# An antibody Fv against the divalent-cation tolerance protein CutA

The starting design was an antibody Fv, modelled with its heavy chain against strands and loops of bacterial CutA and its light chain against a largely helical patch.

Target sequence: MSKYGIVLTTFENEKQAEPVINEIIKNKLAACIQEIKIKSHYIWKDELCHDDEILVLIKTRKEVYPELEKKLLELHPYETPEILMVDAEKGSKAYLAWIDEQTGKG

Starting design: VH: QVQLVQSGAEVKKPGASVKVSCKAFGYTFTHSNIHWVRQAPGQGLEWVGWINPMSGETRYAQKFQGRVTMTRDTSISTAYMELSRLRSDDTAVYYCARPLNQHMLKIIGYWGQGTMVTVSS VL: DIQMTQSPSSVSASVGDRVTIACQASQSVGDDLNWYQQRPGKAPQLLIYKAWNLNSGVPSRFSGSGSGTDFTLTINSLQPEDFATYYCQQYNGEPYTFGGGTKLEIK

Structure prediction before any mutation:
């Protein structure tokens, strides 16, 4: 098991995401955060819904995840935000060292 | 565009009841709770309660429990608030309102234009 | 019920001024606090949700800060359209409750 992962969360738009992203980086909870425009599909109140959203990819160490999750739950405007961690099984040596450095291990 | 359109002003005597309507436009009516908030002339805002238009479930502030009834008719996308045993201190503008969206269910972001209810002898 | 106390109750200011409005909750509400603007004869309009998030279409001269029990709305470089009454409102617990309002008047 790698000690690194990517946390997924979503926002309505870039303006909503920006203050949350900035706070995460300021607190050294992530090395890099990337944004992707997405379309989400889900059932709400028995109807198929579609949203345009911003998917946020948060590169960090697994050791940081509990504090990151707590911060996201505090800051995220959604009632039930997506917060999922995907294991980063492998990465380049330099990039993983960068994650260590930016998250307070290095 | 999300819009909430309310019924017109009402003048009532003490002891009567009033029923205010709130018609929803521009979204699926059953997706969001409808809140009611009132404002006495020259005063601040007071939350009355909400109705879930999907289920019909309601929640009322304790102050109004026993005097307020919230209902809805999903076939015409309309919510109602009825306040009974009116007193002069029930004189207020009554607003219906709804949350911003399906992800921010407790954050009231859209308001009707308000309905003035005047209770006088 | 969670009581919300706003200060000041009114403030007189000029176009271009910076104004700060305070809101205090009787118990912690986390970040579950909104700010509303109300012009005379109009419905309230959401300015800021969850303490610091600007609602769509709200100018960047508005900002919110605070957490727990103490919150602040700041308006930088007042414009003529900003003269209105401002309310904080918590949604951490029911009943949702509002501050008493702060009336911002032109000097």
């Amino acid at each position: 098991m790698s000690k690194y992962g990517i946390v997924l969360t979503t926002f309505e738009n870039e303006k909503q995401a920006e203050p949350v992203i900035n706070e995460i980086i300021k607190n050294k909870l992530a090395a890099c955060i990337q944004e992707i425009k997405i379309k989400s599909h889900y059932i709400w109140k028995d109807e198929l819904c579609h949203d345009d959203e911003i998917l946020v990819l948060i590169k960090t160490r697994k050791e940081v995840y509990p504090e990151l999750e707590k911060k996201l739950l505090e800051l995220h405007p959604y009632e039930t935000p997506e917060i999922l961690m995907v294991d980063a099984e492998k990465g380049s040596k330099a990039y993983l060292a960068w994650i260590d450095e930016q998250t307070g291990k290095g | 565009q999300v819009q909430l359109v309310q019924s017109g002003a009402e003048v009532k005597k003490p002891g009567a009841s009033v029923k205010v309507s709130c018609k929803a436009f521009g979204y699926t009516f059953t997706h969001s709770n409808i809140h009611w908030v009132r404002q006495a002339p020259g005063q601040g805002l007071e939350w009355v309660g909400w109705i879930n238009p999907m289920s019909g479930e309601t929640r009322y502030a304790q102050k109004f429990q026993g005097r307020v009834t919230m209902t809805r008719d999903t076939s015409i996308s309309t919510a109602y608030m009825e306040l009974s045993r009116l007193r002069s201190d029930d004189t207020a503008v009554y607003y219906c309102a709804r949350p911003l969206n399906q992800h921010m269910l407790k954050i009231i972001g859209y308001w009707g234009q308000g309905t003035m209810v005047t209770v006088s002898s | 019920d969670i009581q919300m106390t706003q200060s000041p109750s009114s403030v007189s200011a000029s176009v271009g001024d910076r104004v700060t409005i305070a809101c205090q909750a009787s118990q912690s509400v986390g970040d579950d606090l909104n700010w509303y603007q109300q012009r005379p004869g109009k419905a309230p309009q959401l300015l800021i949700y969850k303490a610091w998030n600007l609602n769509s279409g709200v100018p960047s001269r508005f900002s919110g800060s605070g957490s727990g029990t103490d919150f602040t709305l700041t308006i930088n470089s007042l414009q003529p359209e900003d003269f209105a009454t401002y309310y904080c409102q918590q949604y951490n617990g029911e009943p949702y409750t509002f501050g008493g309002g702060t009336k911002l008047e032109i000097k």

Residues are numbered sequentially along each chain, not by an antibody convention. Heavy-chain CDR-H3, from N101 to K106, met target E12, Y42, W44, D51 and P77 through E79, while heavy-chain H31 lay against target W44, K45 and E47. Light-chain Y49, K50 and W52 covered target Q16, P19 and E74 through P77. All structures and outcomes here came from computation, and none from an assay. Each trial edited the incumbent, the best design up to that point.

Trial 1. Heavy-chain T28M replaced a CDR-H1 threonine that only grazed target E47. Following this edit, the binder was predicted to bind more weakly, and the incumbent stayed. The variant could not be placed reliably on the target, so no contacts were available to explain the loss.

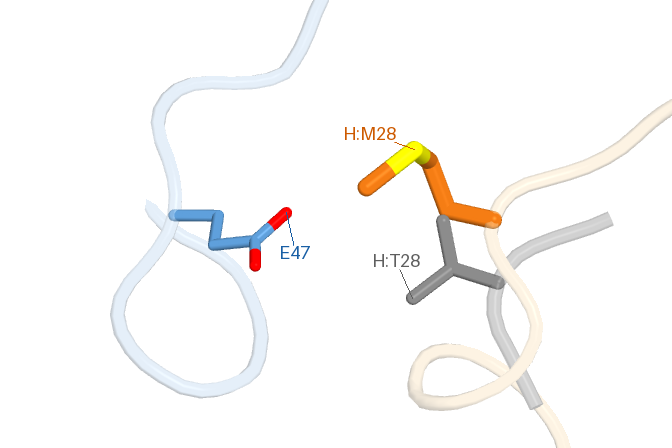
Heavy-chain T28M is shown near target E47, with the old side chain in gray, the new one in orange and the target residue in blue. In every panel, a dashed line is a polar contact in that particular model; the text goes by what most predictions agree on, which may be fewer bonds.

Trial 2. Heavy-chain Q102K changed a CDR-H3 glutamine that hydrogen-bonded to target Y42 and rested on target W44. With the edit applied, predicted binding was reduced, and glutamine was retained. No dependable model of the complex emerged. Lysine may have been a poor substitute for a neutral amide beside these aromatic rings.

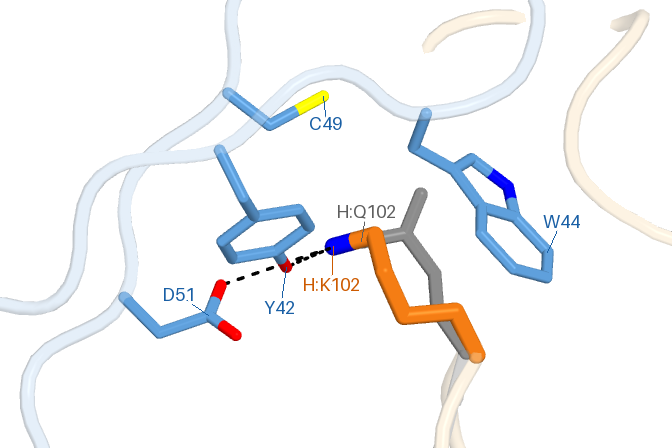
Heavy-chain Q102K is shown with target Y42, W44, C49 and D51.

Trial 3. Heavy-chain T30Y enlarged a CDR-H1 residue that brushed target K45. The prediction put this binder about on par with the incumbent, and the edit was not kept. The tyrosine lay against target K45 and E47, with a backbone hydrogen bond to the former and a hydrogen bond to the latter. These added contacts apparently brought little net benefit.

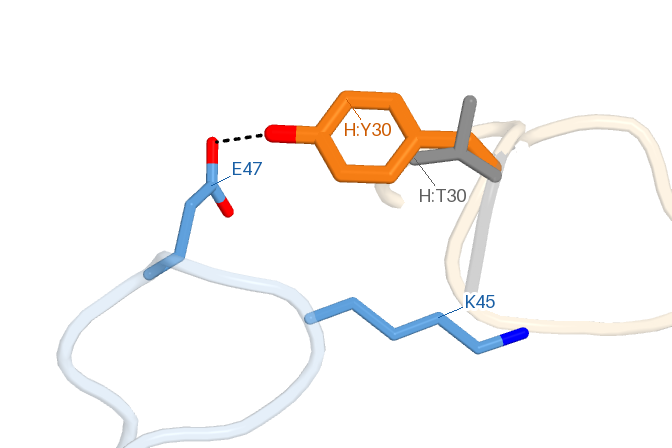
Heavy-chain T30Y is shown with target K45 and E47.

Trial 4. Heavy-chain S32F replaced a CDR-H1 serine that had no persistent contact with the target. Following the edit, the binder was predicted to bind more strongly, and it became the incumbent. The phenylalanine packed against target W44. Heavy-chain T28 and Q102 gained hydrogen bonds to target E47 and D51, respectively, and the backbone hydrogen bond of heavy-chain H31 moved from target W44 to K45. A larger hydrophobic side chain may have helped by filling space and supporting the neighbouring loops.

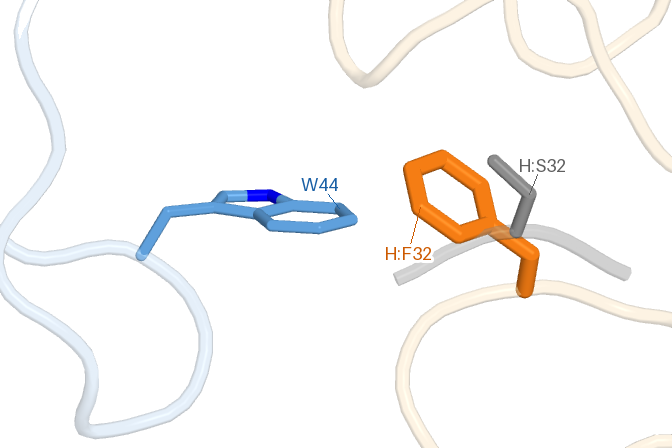
Heavy-chain S32F is shown with target W44.

Trial 5. Heavy-chain H31E changed the CDR-H1 histidine that lay across target W44, K45 and E47 and hydrogen-bonded to the target backbone at K45. With this edit applied, modelled binding was reduced, and the histidine stayed. Glutamate kept the contact with target W44 and a backbone hydrogen bond to target K45, but brought its negative charge close to target E47. Repulsion and lost packing were the likely costs, despite a new contact between heavy-chain Q102 and target Y42.

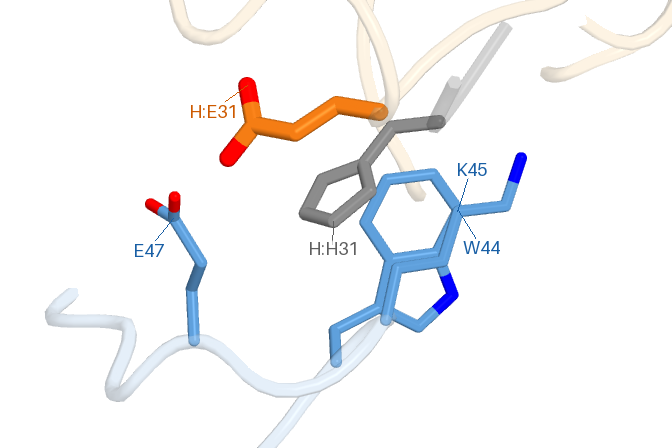
Heavy-chain H31E is shown with target W44, K45 and E47.

Trial 6. Heavy-chain Q102W replaced the glutamine that now hydrogen-bonded to target Y42 and D51 while touching target W44. The result was predicted to be a poorer binder than the incumbent and was set aside. Tryptophan preserved those hydrogen bonds and packed against target Y42 and W44, but its neighbours rearranged. Among other shifts, heavy-chain H103 exchanged target D51 for E53, heavy-chain F32 left target W44, and heavy-chain H31 lost its backbone hydrogen bond to target K45. The bulky ring probably crowded the site.

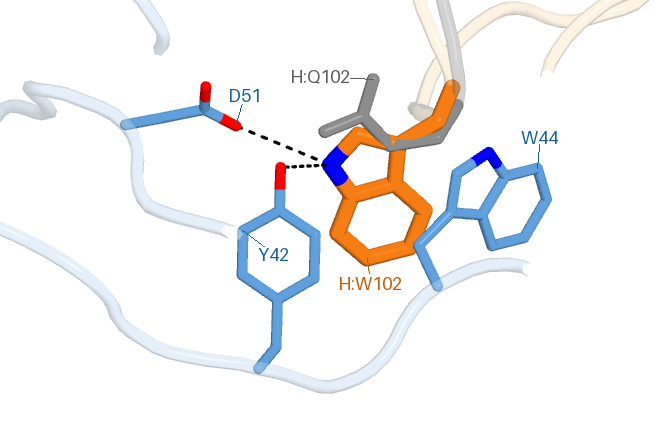
Heavy-chain Q102W is shown with target Y42, W44 and D51.

Trial 7. Light-chain Y96W altered a CDR-L3 tyrosine with no lasting target contact. Following the edit, the binder was expected to bind about as strongly as before, and the incumbent stood. Tryptophan also failed to engage the target, which probably explained the indifference.

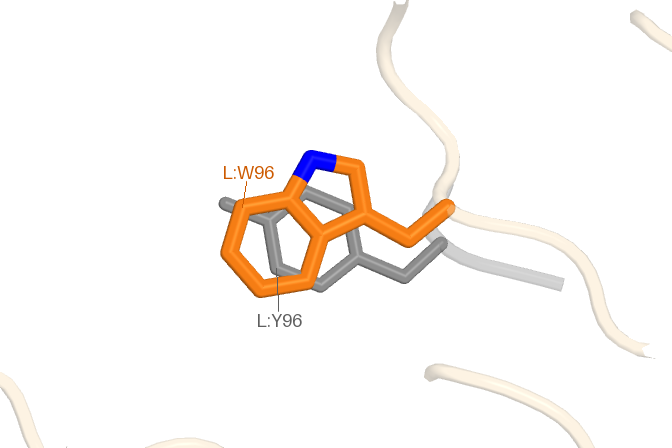
Light-chain Y96W is shown with no target residue near enough to draw.

Trial 8. Heavy-chain N101G removed the side chain of a CDR-H3 asparagine that hydrogen-bonded to target E12. With the edit applied, predicted binding was greatly reduced, and asparagine was retained. The variant had no trustworthy bound structure. Glycine may have both sacrificed the hydrogen bond and loosened the central loop.

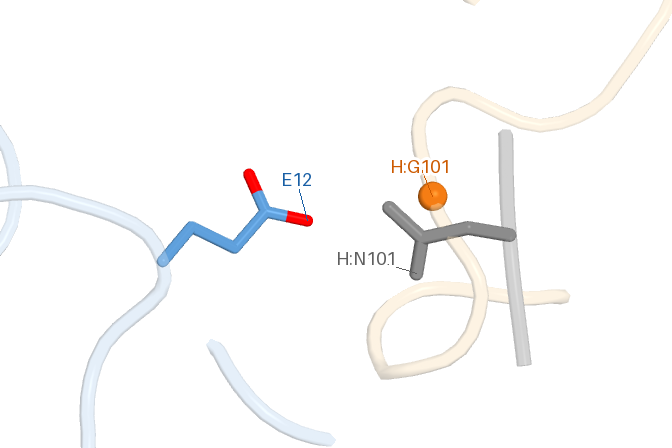
Heavy-chain N101G is shown with target E12.

Trial 9. Heavy-chain H103V replaced a CDR-H3 histidine that hydrogen-bonded to target D51, leaned on target Y78 and paired backbone to backbone with target E79. This was computed to be a far poorer binder than the incumbent and was discarded. Its position on the target was uncertain, but a short, branched, nonpolar side chain presumably could not supply the polar contact that this acidic site favored.

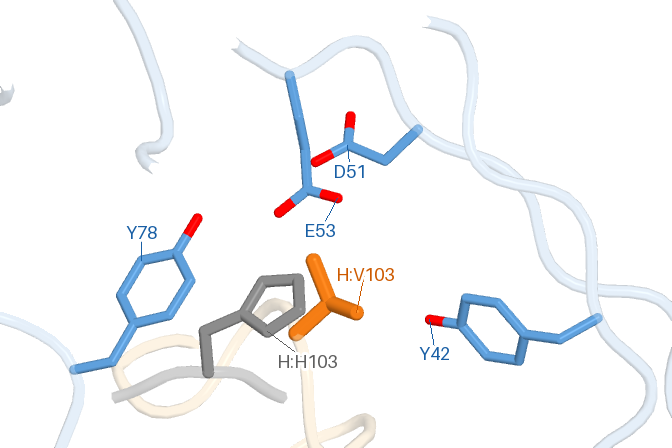
Heavy-chain H103V is shown with target Y42, D51, E53 and Y78.

Trial 10. Heavy-chain F32M exchanged the ring resting on target W44 for a flexible hydrophobic side chain. Following the edit, the binder was predicted to bind about as strongly as before, so phenylalanine stayed. Methionine made no consistent target contact, heavy-chain Q102 lost its hydrogen bond to target D51, and the backbone hydrogen bond of heavy-chain H31 returned to target W44. The advantage over serine may therefore have owed more to hydrophobic bulk within the binder than to direct contact.

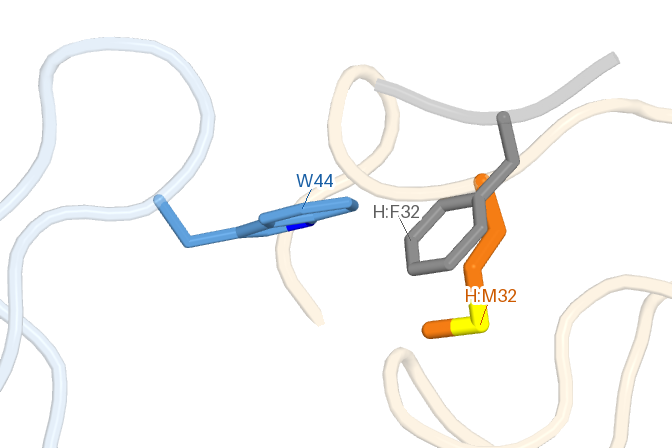
Heavy-chain F32M is shown with target W44.

Trial 11. Heavy-chain Q102Y replaced the glutamine that linked target Y42 and D51 beside W44. With this edit applied, computed binding was reduced, and the incumbent remained. Tyrosine packed against target Y42 and W44 without the glutamine's hydrogen bonds. As with tryptophan, heavy-chain H103 switched from target D51 to E53, and heavy-chain F32 left target W44. Since tryptophan had kept the hydrogen bonds and still fared worse, excess bulk was the likelier shared cause.

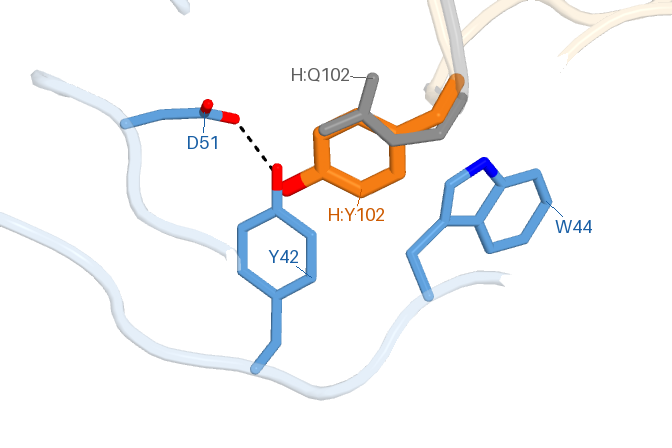
Heavy-chain Q102Y is shown with target Y42, W44 and D51.

Trial 12. Light-chain W52F changed a CDR-L2 tryptophan that, in the incumbent, only skimmed target P19 and L75. The variant was predicted to be a better binder and became the incumbent. Phenylalanine settled against these same residues, suggesting that the smaller ring fitted their nonpolar, helical surface more closely.

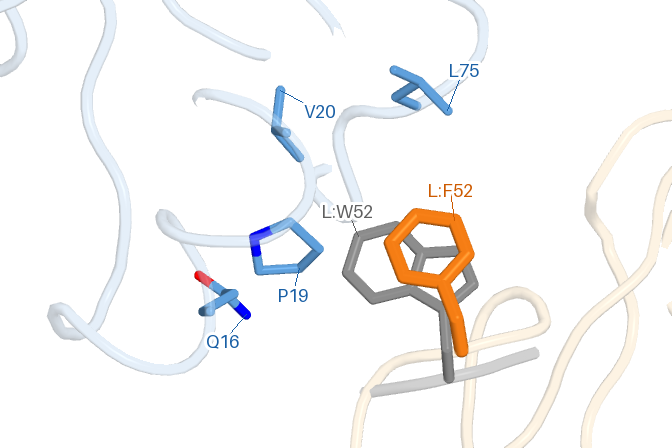
Light-chain W52F is shown with target Q16, P19, V20 and L75.

Trial 13. Light-chain D31Y replaced a CDR-L1 aspartate in marginal contact with target E74 and L75. Following the edit, the binder was predicted to bind more strongly, and it became the incumbent. Tyrosine packed against these residues, light-chain F52 reached target V20, and light-chain K50 traded its packing against target H76 for a hydrogen bond to that residue's backbone. Better packing and removal of a negative charge near target E74 may both have contributed.

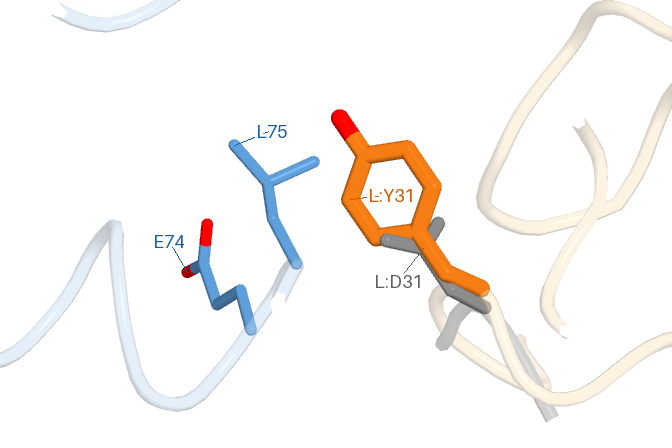
Light-chain D31Y is shown with target E74 and L75.

Trial 14. Heavy-chain H103K changed the histidine that now hydrogen-bonded to target Y42 and D51, alongside its contacts with target Y78 and E79. With the edit applied, predicted binding was roughly maintained, and histidine was kept. Lysine formed salt bridges with target D51 and E53, lay against target Y42 and Y78, and preserved the backbone pairing, while heavy-chain Q102 lost its hydrogen bond to target D51. Taken with valine, this suggested a need for a hydrogen-bond donor long enough to reach the acidic residues.

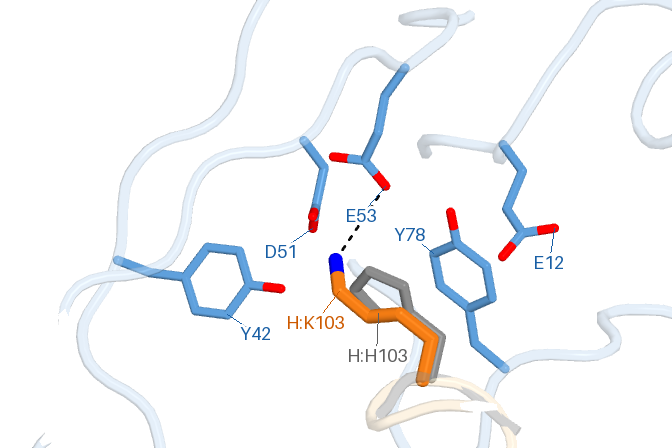
Heavy-chain H103K is shown with target E12, Y42, D51, E53 and Y78.

Trial 15. Heavy-chain F32M again replaced the ring touching target W44, now with the light-chain edits present. The prediction put this binder about on par with the incumbent, which stayed. Methionine again lacked a stable target contact. Gains elsewhere, including heavy-chain H31 with target E47 and heavy-chain M54 with target K45, may have offset losses such as heavy-chain Q102 with target D51 and heavy-chain M104 with target E12.

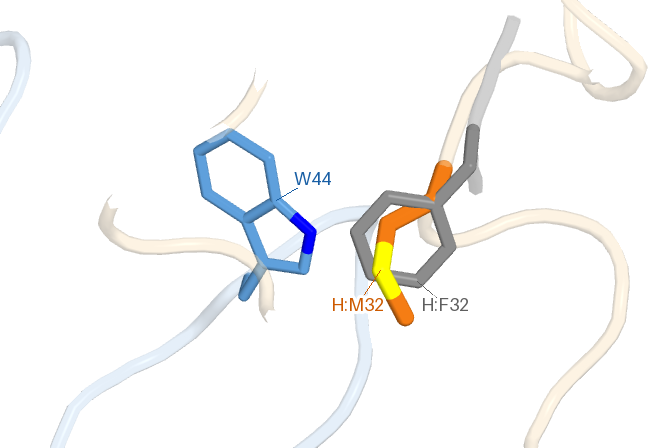
Heavy-chain F32M is shown beside target W44.

The best design overall carried heavy-chain S32F with light-chain W52F and D31Y. It was predicted to bind far better than the starting design, and its interface was modelled with confidence.

Final design: VH: QVQLVQSGAEVKKPGASVKVSCKAFGYTFTHFNIHWVRQAPGQGLEWVGWINPMSGETRYAQKFQGRVTMTRDTSISTAYMELSRLRSDDTAVYYCARPLNQHMLKIIGYWGQGTMVTVSS VL: DIQMTQSPSSVSASVGDRVTIACQASQSVGYDLNWYQQRPGKAPQLLIYKAFNLNSGVPSRFSGSGSGTDFTLTINSLQPEDFATYYCQQYNGEPYTFGGGTKLEIK

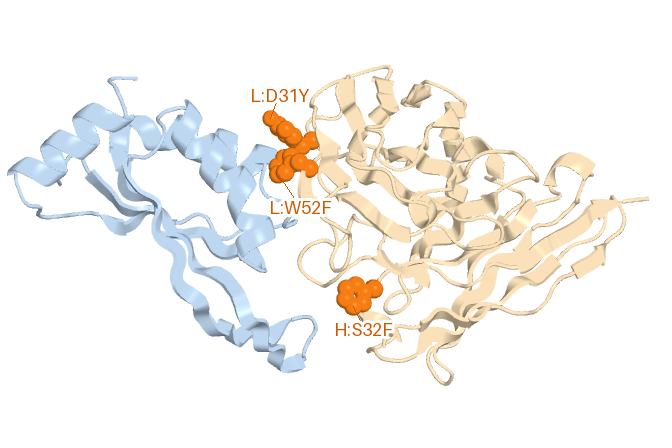
The whole final complex is shown with the target in pale blue, the binder in pale orange and the side chains that differ from the start as orange spheres.

Against this target, the predictions favored an interface centred on heavy-chain CDR-H3. They preferred asparagine at 101 facing target E12, glutamine at 102 beside target Y42 and W44, and histidine or lysine at 103 reaching target D51. Heavy-chain M104 and L105 supplied packing and heavy-chain K106 a salt bridge to target E79, although these positions were never varied. Around this core, the predictions favored histidine at heavy-chain 31, a sizeable hydrophobic residue at heavy-chain 32, phenylalanine over tryptophan at light-chain 52 against target P19, V20 and L75, and tyrosine at light-chain 31 against target E74 and L75. They disfavored acidic side chains near target E47 or E74 and, in the heavy chain, methionine at 28, glycine at 101, lysine or large rings at 102, and valine at 103.